# Shaping a minibinder for a Hymenobacter response regulator receiver domain

This site on a response regulator receiver domain-containing protein from Hymenobacter mixes exposed hydrophobic side chains with acidic and basic ones. A binder has to cover the greasy helical surface while leaving the neighbouring charges either paired or in water.

Target sequence: MLKERHKIFVVDDDPFCLKLMENALRINGFEDVHSFESGATCLNALIEEPDIIFLDQVMDSVSGTDTLKAIKRFNPDIYVVFVSGQQQVEVAVESLKYGAFDYIVKDEQLTSKIGAVLAKILVVRTMLARQKPPRSSRLLSFFNLLSFTFTFLGGLSLFSH

Starting minibinder, 85 residues: MARRRRRLTRSQMRRLLREFAELMAARRGNRRAFEDLEDLYDEFYAEAKDNDDDFDPDDDDDDEVDEEAFVQAIQKYYFKLLRRR

All structures and binding effects here are inferred by computation, and none is measured. Each mutant is compared with the parent sequence, the best design up to that point, and its replacements are kept only if it is predicted to do better. Target residues are always labelled as such, and all others belong to the binder.

## 1. E19→D and F20→I

In helix 1, E19 forms a salt bridge with target K19, and F20 lies against target F16, K19 and L20. The mutant is classified as affinity-reducing in the prediction, and no reliable binding mode emerges. A shorter acid and the loss of a ring may both cost reach, but their effects cannot be separated.

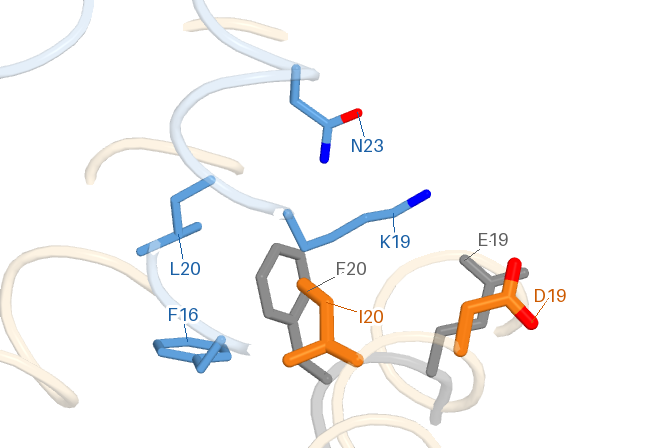
E19→D and F20→I beside target F16, K19 and L20, with old side chains gray, new ones orange and target residues blue. These views use one predicted model apiece and draw its polar contacts as dashes; the discussion ignores those that don't recur across predictions.

## 2. F79→M

F79, in helix 4, sits among target L20, K106, D107 and L110. Predicted binding after F79→M is tentatively reduced. The binder's placement becomes uncertain, perhaps because flexible methionine fills this space less well than a flat ring.

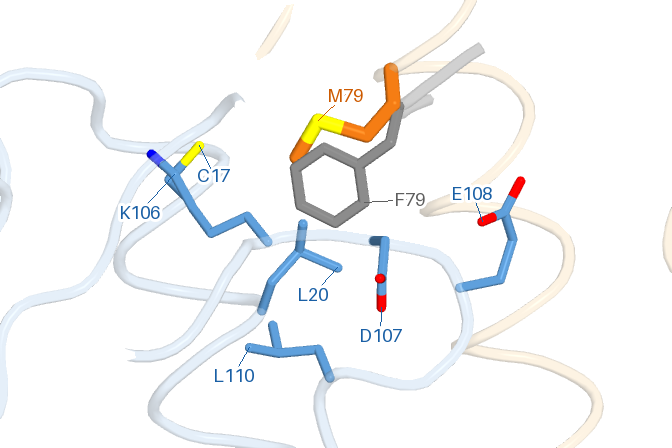
F79→M among target L20, K106, D107 and L110.

## 3. R27→A, G29→R, L37→F and K76→R

Loop residue R27 pairs with target D14, and K76 in helix 4 rests on target E108. G29 (loop) and L37 (helix 3) have no lasting target contact. These replacements are expected to weaken the complex. There is no dependable model of it, though alanine necessarily gives up the salt bridge.

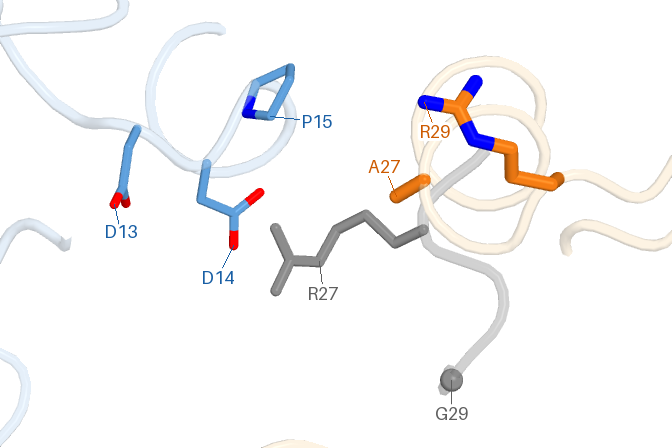
R27→A and G29→R with target D13, D14 and P15.

## 4. I74→M

I74, in helix 4, is one of the side chains around target F16. The computed classification of I74→M is affinity-reducing. Its contacts are unresolved, but since both residues are hydrophobic, isoleucine's compact, branched shape may be what matters.

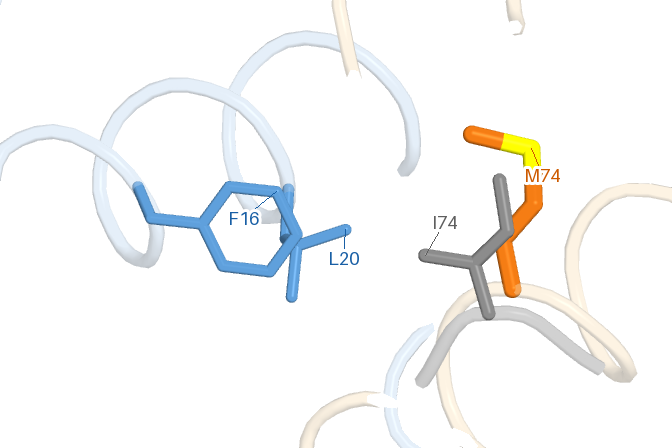
I74→M near target F16 and L20.

## 5. F79→H

The F79 ring spans target L20 and the target's K106–L110 stretch. Modelled binding after F79→H appears reduced, with no settled docking position. Histidine keeps a ring, but is probably too small or too polar for this spot.

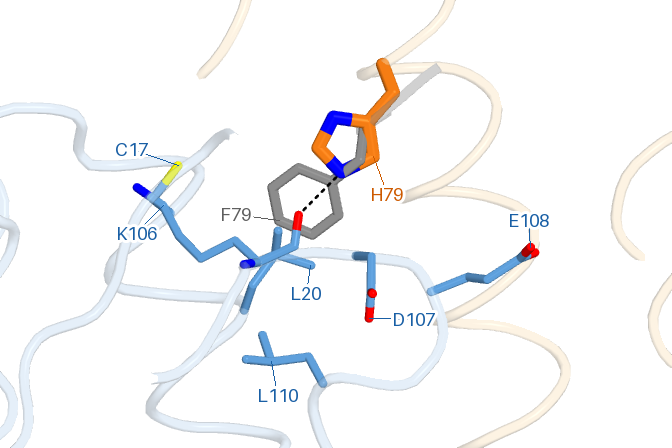
F79→H with target C17, L20, K106 and D107.

## 6. E19→A

E19 lies along target K19 and pairs with its charge. Note that E19→A is expected to weaken the complex. No trustworthy arrangement is found. An acid near the lysine may help this parent sequence, whether through direct pairing or general attraction.

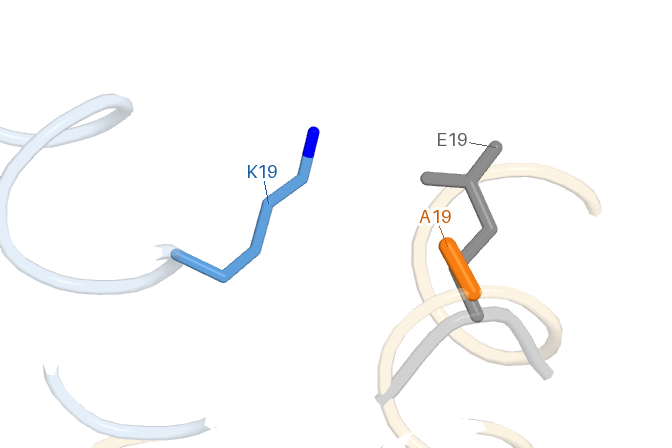
E19→A opposite target K19.

## 7. Q75→H

Q75, in helix 4, touches target L20 and hydrogen-bonds to target T111. The prediction classes Q75→H as affinity-reducing. The new contacts are unknown, though a rigid ring may be hard to accommodate so close to the target.

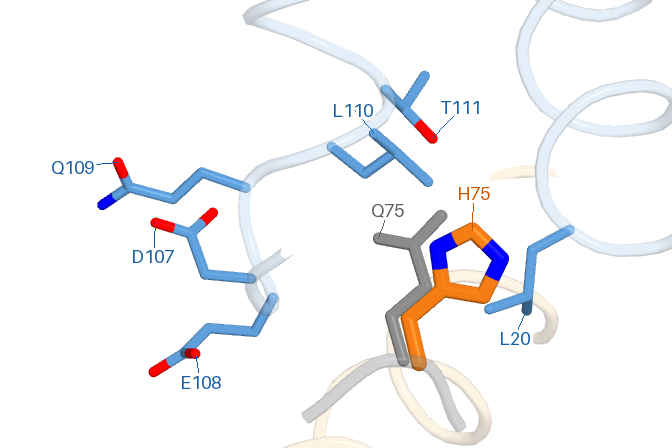
Q75→H near target L20, E108 and T111.

## 8. F20→Y, Q72→M, Q75→K and Y78→R

F20 and Y78 both contact target F16. From helix 4, Q72, Q75 and Y78 hydrogen-bond to the target's E108 backbone, T111 and D14, respectively. Computed binding after these replacements is tentatively lower, and the geometry is uncertain. Placing charges beside target F16 and L20 is one possible cost.

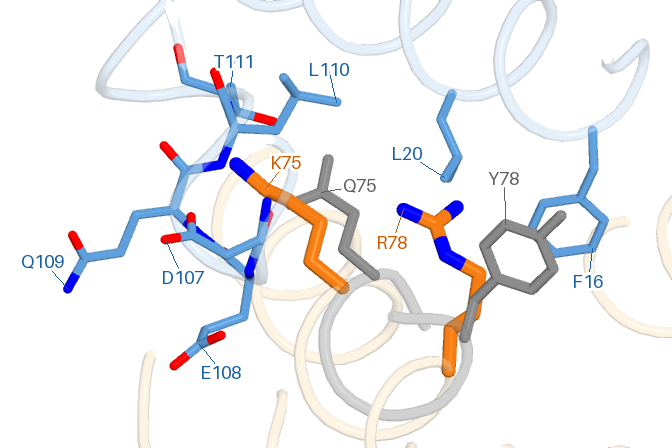
Q75→K and Y78→R, laid onto the parent's pose, near target F16, L20 and T111.

## 9. F20→Y and Y78→L

Both original rings lean on target F16, and the Y78 hydroxyl reaches target D14. The pair is expected to weaken the complex, and the binder cannot be placed reliably. Leucine cannot make that hydrogen bond, although the added hydroxyl at position 20 could also be responsible.

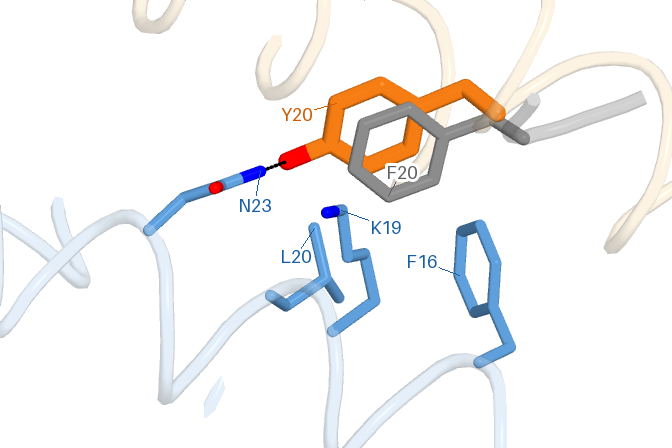
F20→Y beside target F16, K19, L20 and N23.

## 10. R27→Q and F79→L

R27 bridges to target D14, while F79 contacts target L20, K106, D107 and L110. This mutant's predicted class is affinity-reducing. No clear interface forms in the model, and the missing charge, the missing ring or both could account for that.

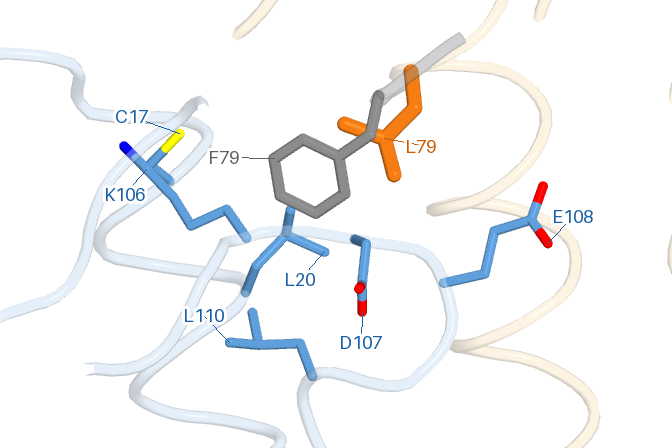
F79→L among target L20, K106, D107 and L110.

## 11. L23→N, E67→D, E68→A and F79→Y

L23, in helix 1, covers target P15, F16 and K19. In helix 4, E67 pairs with target R26, E68 touches target I27 and T111, and F79 meets target L20. Binding is provisionally predicted to fall. With so many contact sites altered and no credible bound structure, the cause stays open.

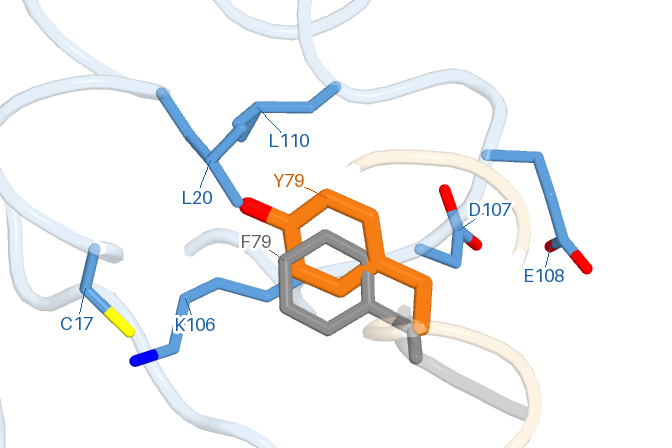
F79→Y near target C17, L20, K106 and D107.

## 12. R27→A

R27 both rests against target D14 and forms a salt bridge with it. By itself, R27→A is expected to weaken the complex. The docking is ill defined. In this parent sequence, a polar partner for the aspartate may help hold that edge of the interface.

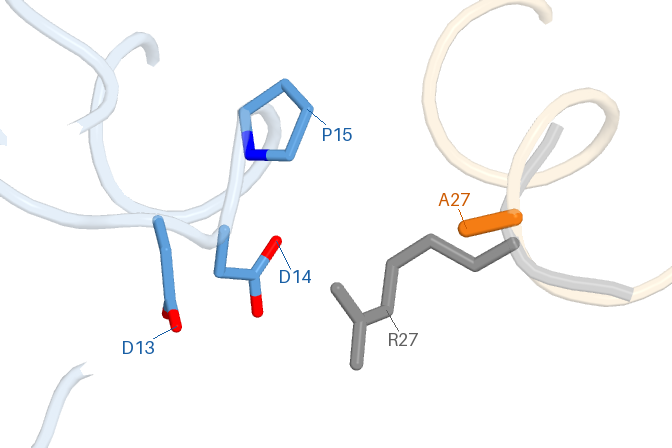
R27→A beside target D13, D14 and P15.

## 13. M24→G, R27→M, V71→F and F79→L

M24 (helix 1) touches target F16, R27 pairs with target D14, and V71 and F79 (helix 4) meet target I27 and L20, respectively. The computed classification is affinity-reducing, without a convincing binding mode. Glycine may loosen helix 1 and phenylalanine may crowd position 71, but no replacement is isolated.

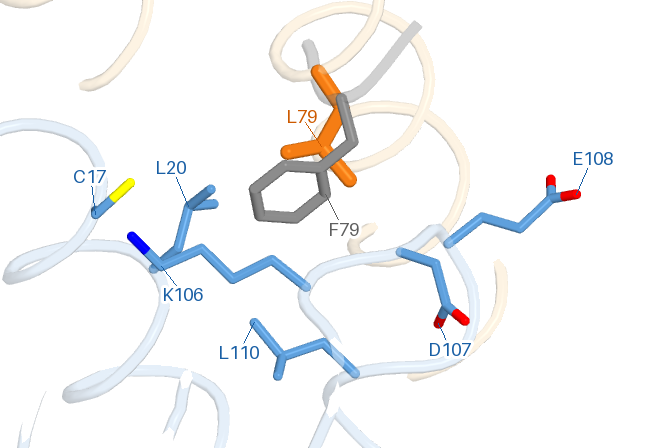
F79→L with target C17, L20, K106 and L110.

## 14. F20→M and F79→M

These phenylalanines approach target L20 from helices 1 and 4. Predicted binding after the double replacement is tentatively reduced. The contacts cannot be assigned, but the result agrees with F79→M alone and suggests that F20→M does not rescue it.

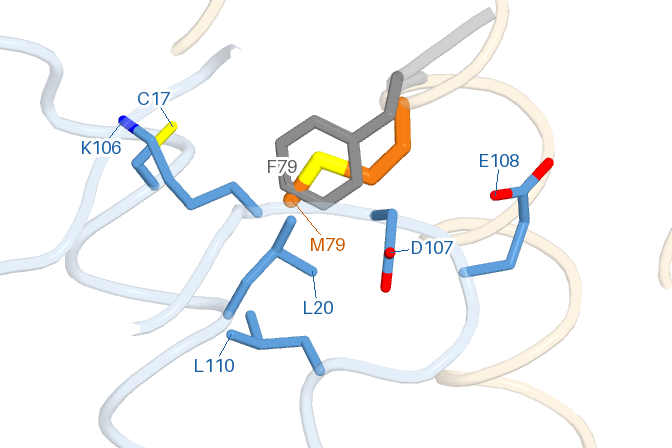
F79→M beside target L20, K106, D107 and L110.

## 15. V71→L

V71 extends from helix 4 to target I27. Note that V71→L is expected to strengthen the complex, so this mutant becomes the parent sequence.

L71 keeps the contact with target I27 and also reaches target N23 and A24. Elsewhere, R27 stops packing against target D14 but retains the salt bridge. Leucine's extra length probably fills space along the target helix, and its greater preference for helices may also help.

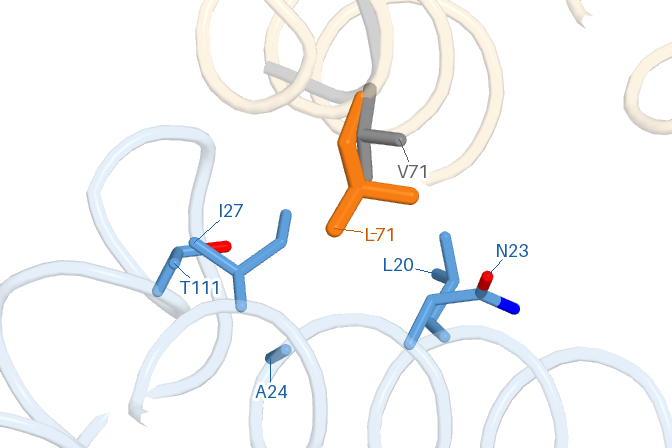
V71→L against target N23, A24 and I27.

## 16. M1→L, R4→L, R27→S and Q75→A

In the N-terminal loop, M1 has no stable target contact and R4 only grazes target I27. R27 pairs with target D14, and Q75 contacts target L20 and T111. The mutant is classified as affinity-enhancing in the prediction, and all four replacements join L71 in the parent sequence.

L1 now lies against target K3, N28, F30 and G115. L4 packs against target I27 and makes a backbone-to-backbone hydrogen bond with it, and R3 touches the same residue. S27 only brushes target D14, while A75 keeps target L20 but loses the bond to target T111. L71 also leaves target A24, and Q72 loses its hydrogen bond to the backbone of target E108.

The newly docked, more hydrophobic N-terminus plausibly outweighs these losses, though no single replacement can be credited.

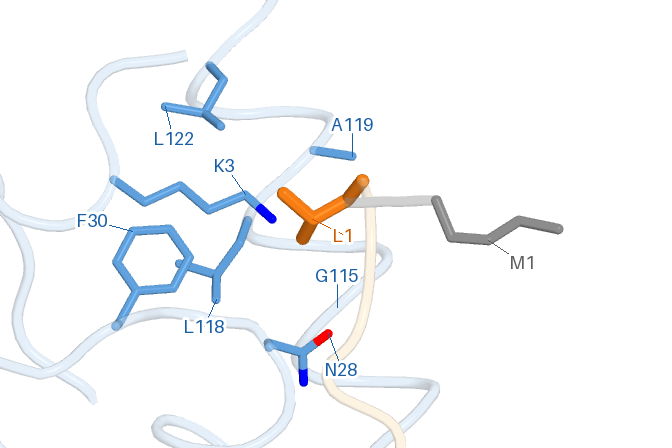
M1→L, with the old binder laid onto the new pose, near target K3, N28, F30 and G115.

## 17. L23→A and D66→T

L23 rests on target P15, F16 and K19, whereas loop residue D66 has no consistent target contact. Predicted binding after this pair is tentatively improved, and both are kept.

A23 still touches target F16 and K19, and T66 makes no regular contact. A26 now meets target P15, and F34 in helix 2 regains its starting contact with target F16. R3 leaves target I27, and the salt bridge from E19 to target K19 is lost. The smaller side chain may let helix 1 settle closer to the target, but a contribution from T66 cannot be excluded.

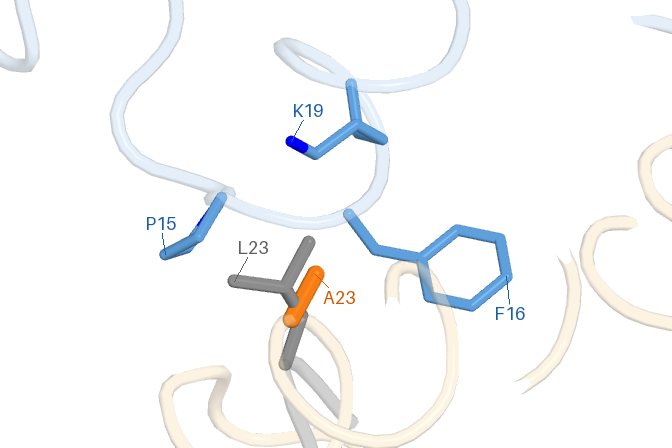
L23→A beside target P15, F16 and K19.

## The resulting design

The best design is mutant 17, carrying M1→L, R4→L, L23→A, R27→S, D66→T, V71→L and Q75→A. It is predicted to be a far better binder than the starting design, and its interface is modelled with confidence.

Final sequence: LARLRRRLTRSQMRRLLREFAEAMAASRGNRRAFEDLEDLYDEFYAEAKDNDDDFDPDDDDDDEVTEEAFLQAIAKYYFKLLRRR

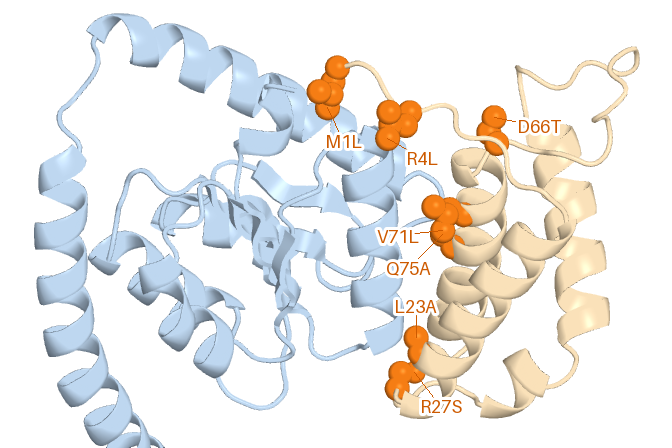
The final complex, with the target pale blue, the binder pale orange and side chains that differ from the start as orange spheres.

## What this target wants from a binder

The predictions favor a hydrophobic cover over target F16 and L20, supplied by F20, M24, F34, I74, Y78 and F79. Single replacements support phenylalanine at 79, isoleucine at 74 and leucine at 71, which ends up against target N23. Alanine fits at 23 and 75, and leucines at 1 and 4 extend the interface to target I27, N28, F30 and G115, although that evidence comes from combined replacements.

At the rim, the favored design keeps Y78 hydrogen-bonded to target D14 and E67 paired with target R26. The salt bridges from E19 and R27 seem to depend on context: alanine at either position lowers predicted binding in the starting design, yet the final complex does without both bridges.

The predictions argue against methionine or histidine at 79, methionine at 74 and histidine at 75, and against removing the charge at 19 or 27 without gaining contact elsewhere.